The target was the host attachment protein from Pseudomonadota.

Target sequence: MATVTWVLVSNAAEARLFKNEGCNTGLHLVQDWQHPDSRKHQDELVTDAGGRVQQSFAAGARPGIEWQTSPKEAEMLQFANELATYLGTARKQNAFQHLVLVASPHILGLLREKLDAPTSAMISGTLSKDYTYVGIEELRKHLAEVMCP

Starting minibinder sequence: SLLERKLKKYSPEQQKIFREYYEEFKKMLEENPGIEGYSRVMNRIDDIAYLYPREFMEDLEEMVYLYYERIQRERRRRQ

In silico complex, binder last:
């Protein structure tokens, strides 16, 4: 009777995965990820985020400075790959017919890059927002833009 | 347009700054349209994020994501 839609809600550090089994049936938690960086939770935020501390003596040392992914980017890629692998496996098991992705823009782009083509084809909606901090009732209000939750 | 809707809440000066960054980032994506270029733009956004309100930077990040995805759709269609 009802179509199963999976809803992934993620940022760079954590994710929650919900199942919706039809219009007006709500969201039910399927899986939760707490990435190691979320445990550190920037409680000691270093404020030189201006990038002023550039290594000046390293300037021009290598063409294609983008050869190496920064440790932070590497962690995001690993997290995106973990999520994509989980979703791909579940698709092969026919766990859902539609996939909705709700994630902060950076991780959302990485995740979509990592998803295989058949799983990407199941995406029926996206919200490029970090809603990892909102409760289910508020999340459902936002999801109304892309599904009937 | 989505850009115009997002900019309505900002002052004229903020709108000018937003458009200048957005045009720069679009150009960066056009020159390097794959995931590496996307990450480079996002890292640049992180580098300047301390200069502007959180919502401003989130809106800018979102516009970049949407443009990147438009590029990917166009690339897939042409291949």
């Amino acid at each position: 009777m009802a179509t199963v839609t999976w809803v992934l809600v993620s940022n760079a550090a954590e994710a929650r995965l919900f199942k919706n089994e039809g219009c007006n049936t709500g969201l039910h938690l399927v899986q939760d990820w707490q990435h190691p960086d979320s445990r550190k939770h920037q409680d000691e935020l270093v404020t030189d985020a201006g990038g002023r501390v550039q290594q000046s003596f390293a300037a021009g040392a290598r063409p294609g400075i983008e050869w190496q992914t920064s440790p932070k980017e590497a962690e995001m890629l690993q997290f995106a790959n973990e999520l994509a692998t989980y979703l791909g496996t579940a698709r092969k098991q026919n766990a859902f017919q539609h996939l909705v992705l709700v994630a902060s823009p950076h991780i959302l782009g990485l995740l979509r890059e990592k998803l295989d083509a058949p799983t990407s084809a199941m995406i029926s909606g996206t919200l490029s927002k970090d809603y990892t901090y909102v409760g289910i009732e508020e999340l459902r209000k936002h999801l109304a833009e892309v599904m009937c939750p | 347009s989505l850009l115009e809707r997002k900019l309505k809440k900002y002052s004229p000066e903020q709108q000018k700054i937003f458009r200048e960054y957005y045009e720069e980032f679009k150009k960066m994506l056009e020159e390097n349209p794959g995931i590496e270029g996307y990450s480079r733009v996002m890292n640049r956004i992180d580098d300047i994020a301390y200069l502007y309100p959180r919502e401003f930077m989130e809106d800018l990040e979102e516009m970049v994501y949407l443009y990147y995805e438009r590029i990917q759709r166009e690339r897939r269609r042409r291949q």

Every structure and binding outcome described here was predicted by computation, and none was measured.

## Variant 1

Q14E + M42F changed two helices of the starting binder. Q14, on helix 2, had no consistent contact with the target, while M42, on helix 3, lay against target P105 and H106. The variant scored far above the start and became the running best.

The binder shifted, with F42 covering the same two residues and E14 still lacking a partner. A rigid aromatic ring plausibly fitted the proline and histidine rings better than flexible methionine, although neither swap was tested alone.

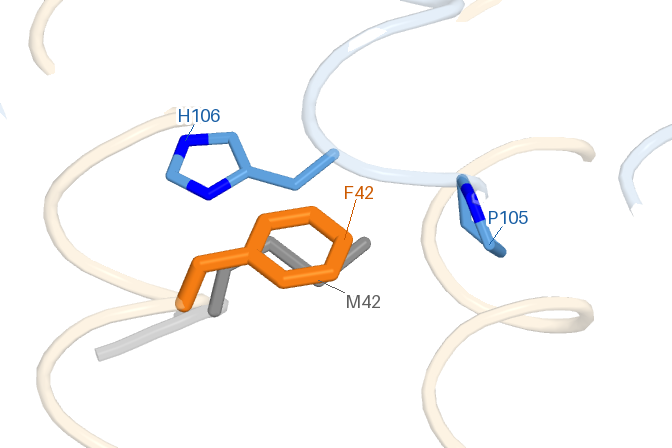
M42F beside target P105 and H106, with the old side chain gray, the new one orange and target residues blue. Here and below, any dashes link polar atoms that lie close in one sampled model; the discussion ignores those that don't recur across predictions.

## Variant 2

E61W + E62W replaced two glutamates on binder helix 4. E61 had rested on target P105, and E62 had formed a hydrogen bond to target S128 and a salt bridge to K129. This pair scored far below the running best.

No reliable binding arrangement emerged. Tryptophan could not supply the charge that paired with K129, and two bulky rings may also have crowded the interface.

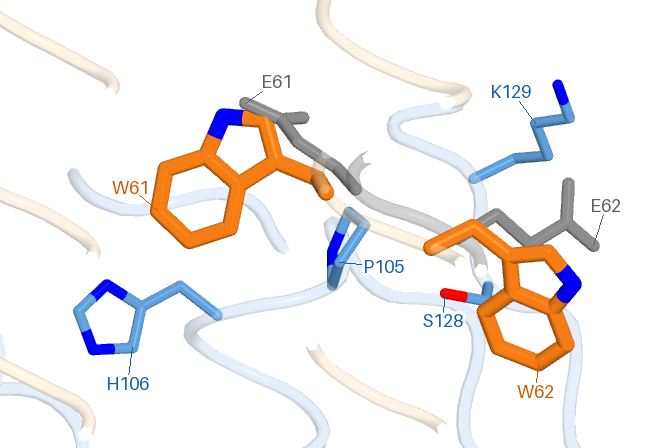
E61W + E62W near target P105, H106, S128 and K129.

## Variant 3

F42M + Q72E restored methionine where the binder's ring had covered target P105 and H106, and replaced a helix 4 glutamine that had grazed target E113. The result scored far below the running best.

The binder could not be placed with confidence. Since it still carried E14, the loss pointed toward F42 as the source of the earlier gain, though repulsion between the new glutamate and target E113 may have contributed.

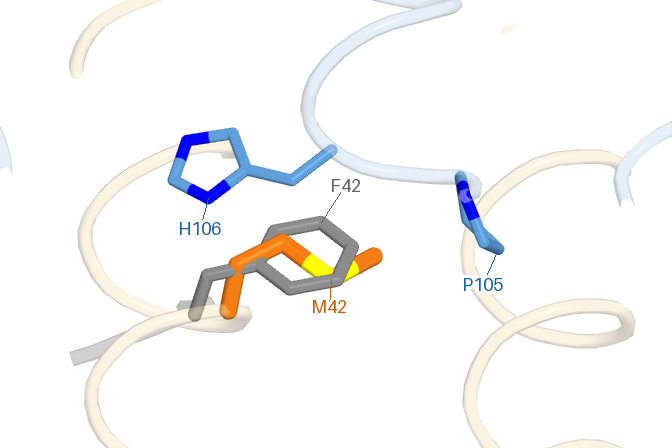
F42M beside target P105 and H106.

## Variant 4

F42I + E62D kept one binder position hydrophobic and the other acidic. F42 had contacted target P105 and H106, and E62 had engaged target S128 and K129. The variant scored far below the running best.

Its position on the target was uncertain. Branched isoleucine lacked a flat face, and aspartate offered one methylene less reach, so shape or length may have mattered beyond chemical class.

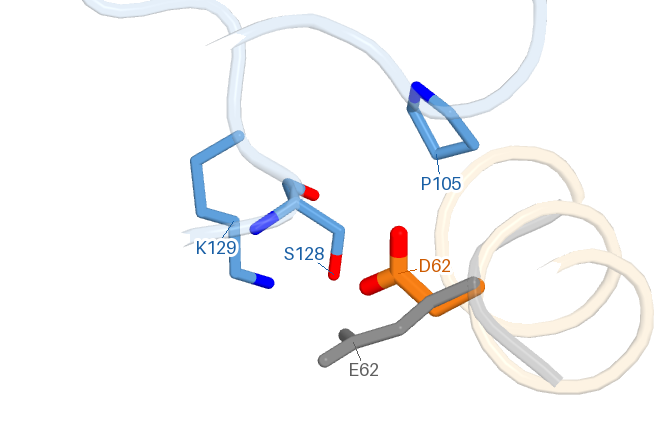
E62D near target P105, S128 and K129, with the variant superimposed on the earlier pose.

## Variant 5

In K27R + S39N, the binder's helix 2 lysine had no regular partner, whereas its helix 3 serine had hydrogen-bonded to target H106. Together the swaps scored below the running best.

R27 found no partner either. N39 kept the bond to H106 and added both packing and a hydrogen bond with target E73, so the contacts did not explain the decline.

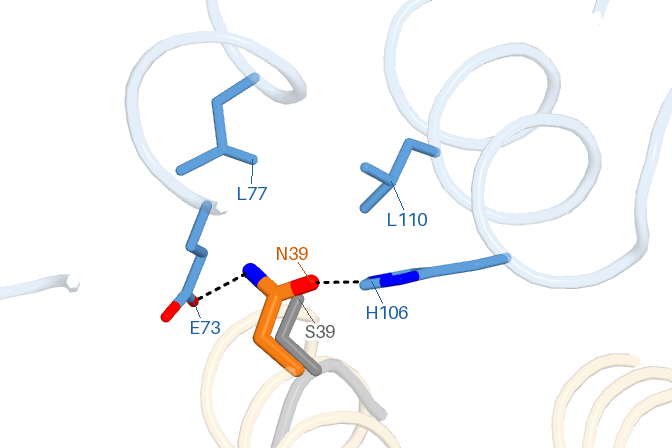
S39N among target E73, L77, H106 and L110.

## Variant 6

F42K + D46L + D47L + E61R redistributed charge across binder helices 3 and 4. F42 had covered target P105 and H106, D46 had paired with target K72, D47 had no lasting contact, and E61 had leaned on P105. The combination scored far below the running best.

No dependable complex was predicted. Possible causes included putting a charge on the proline surface and removing the salt bridge to K72, but their effects could not be separated.

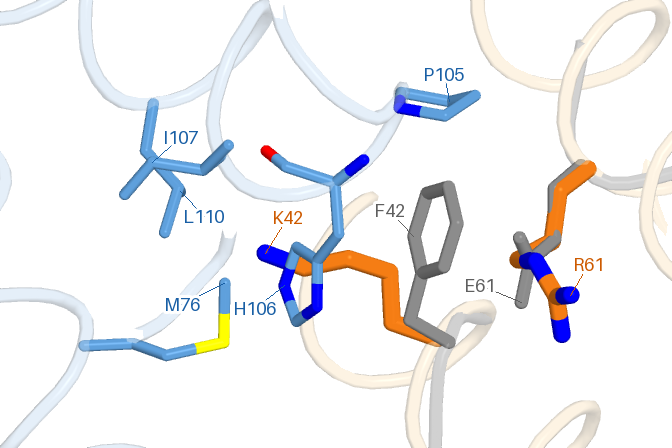
F42K + E61R near target P105, H106, I107 and L110, superimposed on the earlier pose.

## Variant 7

Next came K6F + I35V + Y68H + E69D. Binder K6 had sat near the similarly charged target K129, and I35 against target L110 and E113. Binder Y68 had packed against and hydrogen-bonded to E113, while E69 had lain along target R112 in a salt bridge. This set scored below the running best.

F6 made no consistent contact, and V35 no longer reached L110. H68 and D69 kept their polar bonds but lost their packing. The smaller side chains probably gave up more than was gained elsewhere, at target W67 and S128.

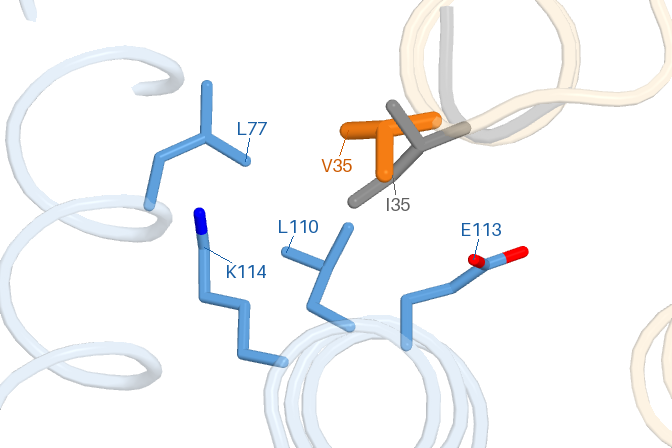
I35V among target L77, L110, E113 and K114.

## Variant 8

Y22F + M28E altered two residues of binder helix 2, neither in steady contact with the target. The variant scored above the running best, and both swaps were carried forward.

Binder E28 and R44 now lay against target F57, and binder I35 reached target L77. F22 remained without a partner. The added packing may have explained the gain, but neither swap could be credited individually.

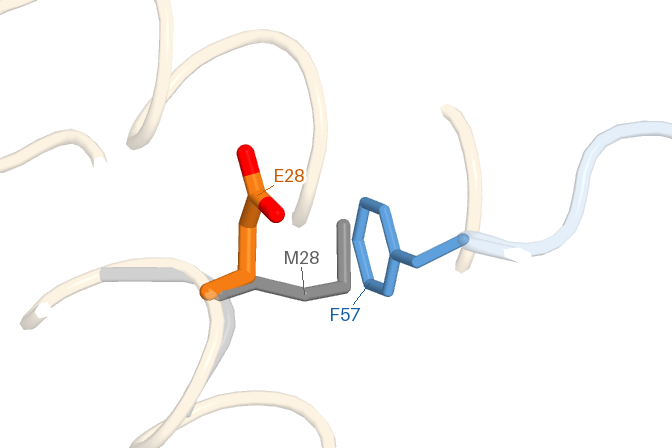
M28E beside target F57, with the old binder superimposed on the new pose.

## Variant 9

Y38F + R44I fell on binder helix 3. Y38 had hydrogen-bonded to the backbone of target P105 while nestling against H106, G109 and L110, and binder R44 had touched target F57. The pair scored below the running best.

In a shifted pose, F38 retained only H106 and G109, and I44 had no stable contact. Binder I35 also lost its packing with target L77, as did binder Y65 with target R112. The tyrosine hydroxyl may have helped hold the helices in register.

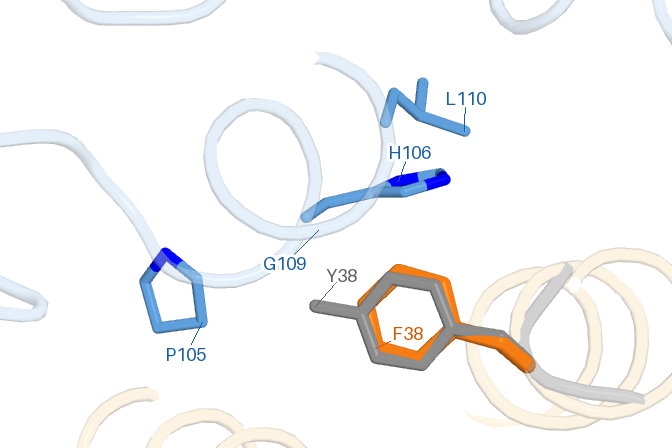
Y38F near target P105, H106, G109 and L110, with the old binder overlaid on the new pose.

## Variant 10

F42M + R44A removed the binder's ring from target P105 and H106 and its arginine from target F57. It scored below the running best.

The binder moved, but M42 still met P105 and H106, and A44 settled against target I65 and W67. Binder E14 and I17 reached F57, with I17 also touching target R62, while binder I35 lost target L77. The new loop contacts may have been too little to offset losing the ring.

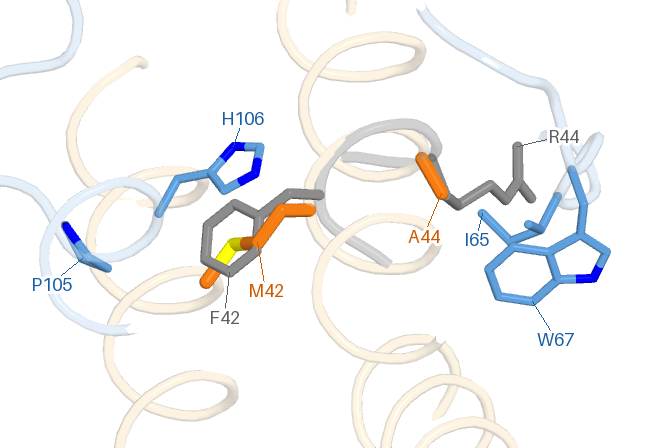
F42M + R44A near target I65, W67, P105 and H106, with the old binder overlaid on the new pose.

## Variant 11

F42W + E61N changed two binder residues that had shared target P105, with F42 also touching target H106. The swaps scored far below the running best.

No convincing pose was found. The larger indole may have overfilled a space suited to phenylalanine, although the shorter side chain at binder position 61 could also have been responsible.

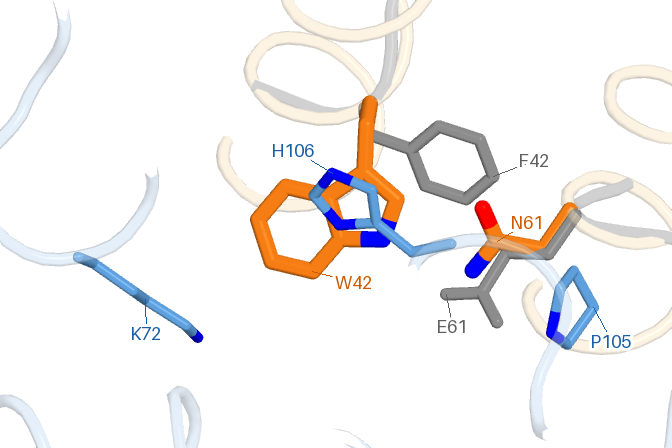
F42W + E61N near target K72, P105 and H106, superimposed on the earlier pose.

## Variant 12

R44A + D47N + M57I + L66F spanned binder helices 3 and 4. R44 had rested on target F57, D47 had brushed target Q55, and the other two had no persistent contact. Scoring above the running best, this variant took its place with all four swaps.

The pose shifted, and A44 tucked against target I65 and W67, while N47 and F66 only skimmed target Q68 and S128, respectively. Binder E14 and I17 met F57, and binder E20 formed a salt bridge with target R62, though binder S39 lost a hydrogen bond to target E73. Similar loop contacts had accompanied R44A in variant 10, suggesting that a small side chain let the loop approach, this time with F42 intact.

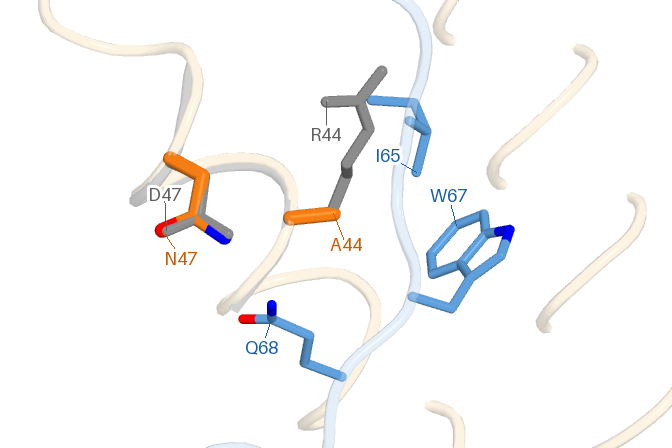
R44A + D47N near target I65, W67 and Q68, with the old binder overlaid on the new pose.

## Variant 13

Y21W + E61R followed. Binder Y21, on helix 2, had lain against target R62 and I65 and hydrogen-bonded to the P63 backbone, while binder E61 had touched target P105. The variant scored about level with the running best and was not kept.

W21 packed against all three loop residues without the hydrogen bond. R61 retained P105 and formed a salt bridge with target D43. Contacts appeared at target Q68, T69 and E73, but binder F25 and A44 lost I65, so gains and losses may have cancelled.

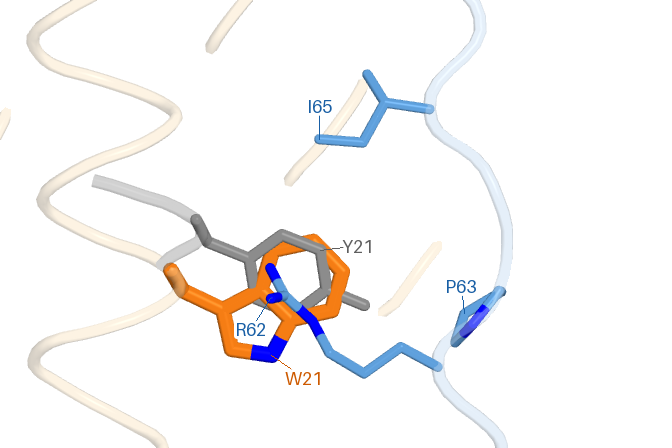
Y21W beside target R62, P63 and I65.

## Variant 14

E28Y + R40E + L51E + R54K altered binder residues facing target loops. E28 had contacted target W67, R40 target W67 and Q68, and L51 target P63, while R54 had hydrogen-bonded to the backbone of target V46. The set scored about the same as the running best, which stood.

Y28 and E51 kept their partners, E40 made only glancing contacts, and K54 lost the bond. Binder I48 gained target I65. This part of the interface seemed tolerant of changed chemistry.

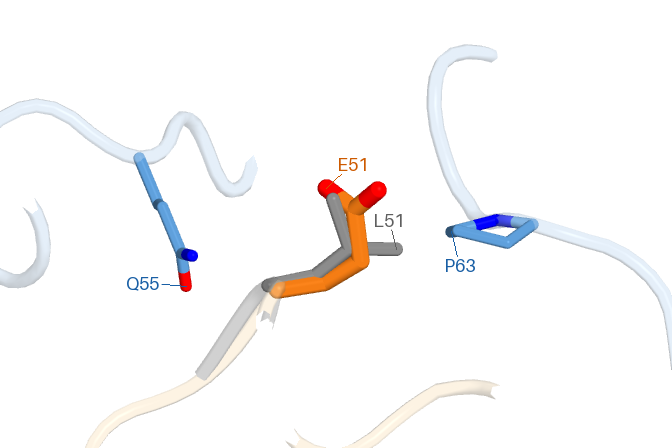
L51E near target Q55 and P63.

## Variant 15

E13M + Y21R + S39N + L51M changed binder helices 2 and 3. E13 had touched target F57, Y21 target R62, P63 and I65, S39 target E73 and H106, and L51 target P63. This variant scored far below the running best.

M13 scarcely reached F57, N39 hydrogen-bonded to both its partners, and M51 retained P63. R21 kept the bond to the P63 backbone but lost I65 and placed a positive charge beside R62. That repulsion was a plausible cause, though S39N had also featured in an earlier decline.

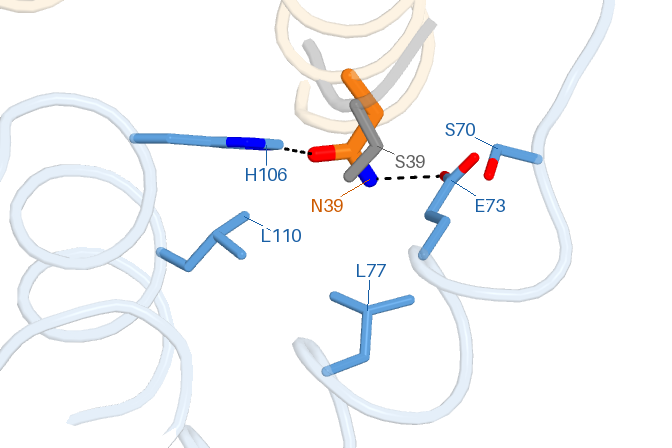
S39N among target S70, E73, L77, H106 and L110.

## Variant 16

Y21D + A44G shortened two binder side chains. Y21 had engaged target R62, P63 and I65, and A44 had sat against target I65 and W67. The pair scored roughly even with the running best and was not adopted.

D21 formed a salt bridge with R62 as binder E20 lost its own, and G44 only brushed the loop. Binder I48 gained R62 and I65, and binder L51 traded P63 for R62. Complementary charge and repacking may have compensated for the missing ring.

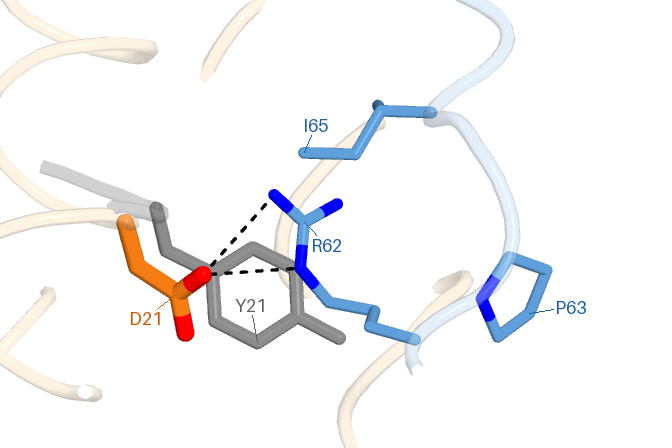
Y21D beside target R62, P63 and I65.

## Variant 17

F42N + Y68T exchanged two binder aromatics for small polar residues. F42 had covered target P105 and H106, and Y68 had lain against target E113 with a hydrogen bond. The variant scored far below the running best.

The prediction gave no trustworthy placement. Lost packing at either site could have been the cause, and the result matched the decline of every other variant that replaced F42.

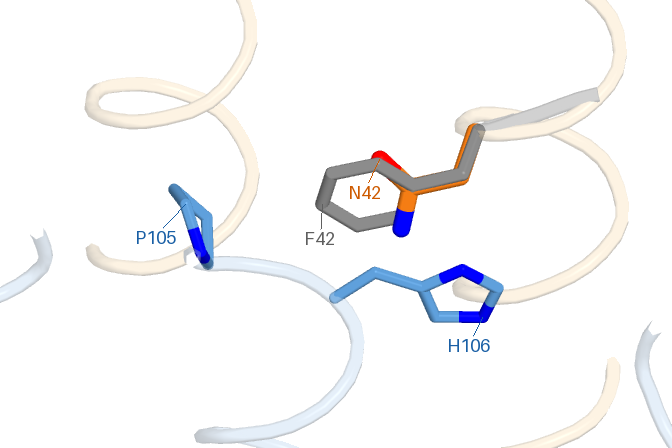
F42N near target P105 and H106, superimposed on the earlier pose.

## What the predictions favored

The overall best was variant 12, which carried Q14E + Y22F + M28E + M42F + R44A + D47N + M57I + L66F. It scored far above the start and had a confidently predicted interface.

Final sequence: SLLERKLKKYSPEEQKIFREYFEEFKKELEENPGIEGYSRVFNAIDNIAYLYPREFIEDLEEMVYFYYERIQRERRRRQ

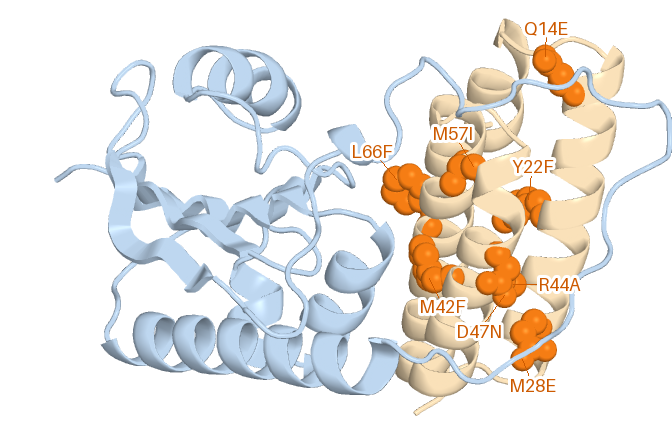
The final complex, with the target pale blue, the binder pale orange and side chains that differ from the start as orange spheres.

The predictions favored aromatic packing on the target helix running from P105 through E113. The preferred binder residues were phenylalanine at 42, over P105 and H106, and tyrosine at 38, whose hydroxyl could bond to the target backbone. Binder Y65, never swapped, lay across the same helix. Around this core, the best design kept I35, S39 and Y68, with acidic D46, E62 and E69 facing target K72, K129 and R112, respectively.

The target loop from F57 to W67 offered a second, more forgiving surface. The favored arrangement laid binder helix 2 along it, with a small residue at binder position 44 and an aromatic or acidic one at 21.

Because swaps always came in groups, each preference remained an inference. Within that limit, the predictions argued against replacing binder F42, removing the Y38 hydroxyl, or shortening the side chains at 35, 62, 68 and 69. They also disfavored asparagine at 39, paired tryptophans at 61 and 62, and a positive charge at 21 beside target R62.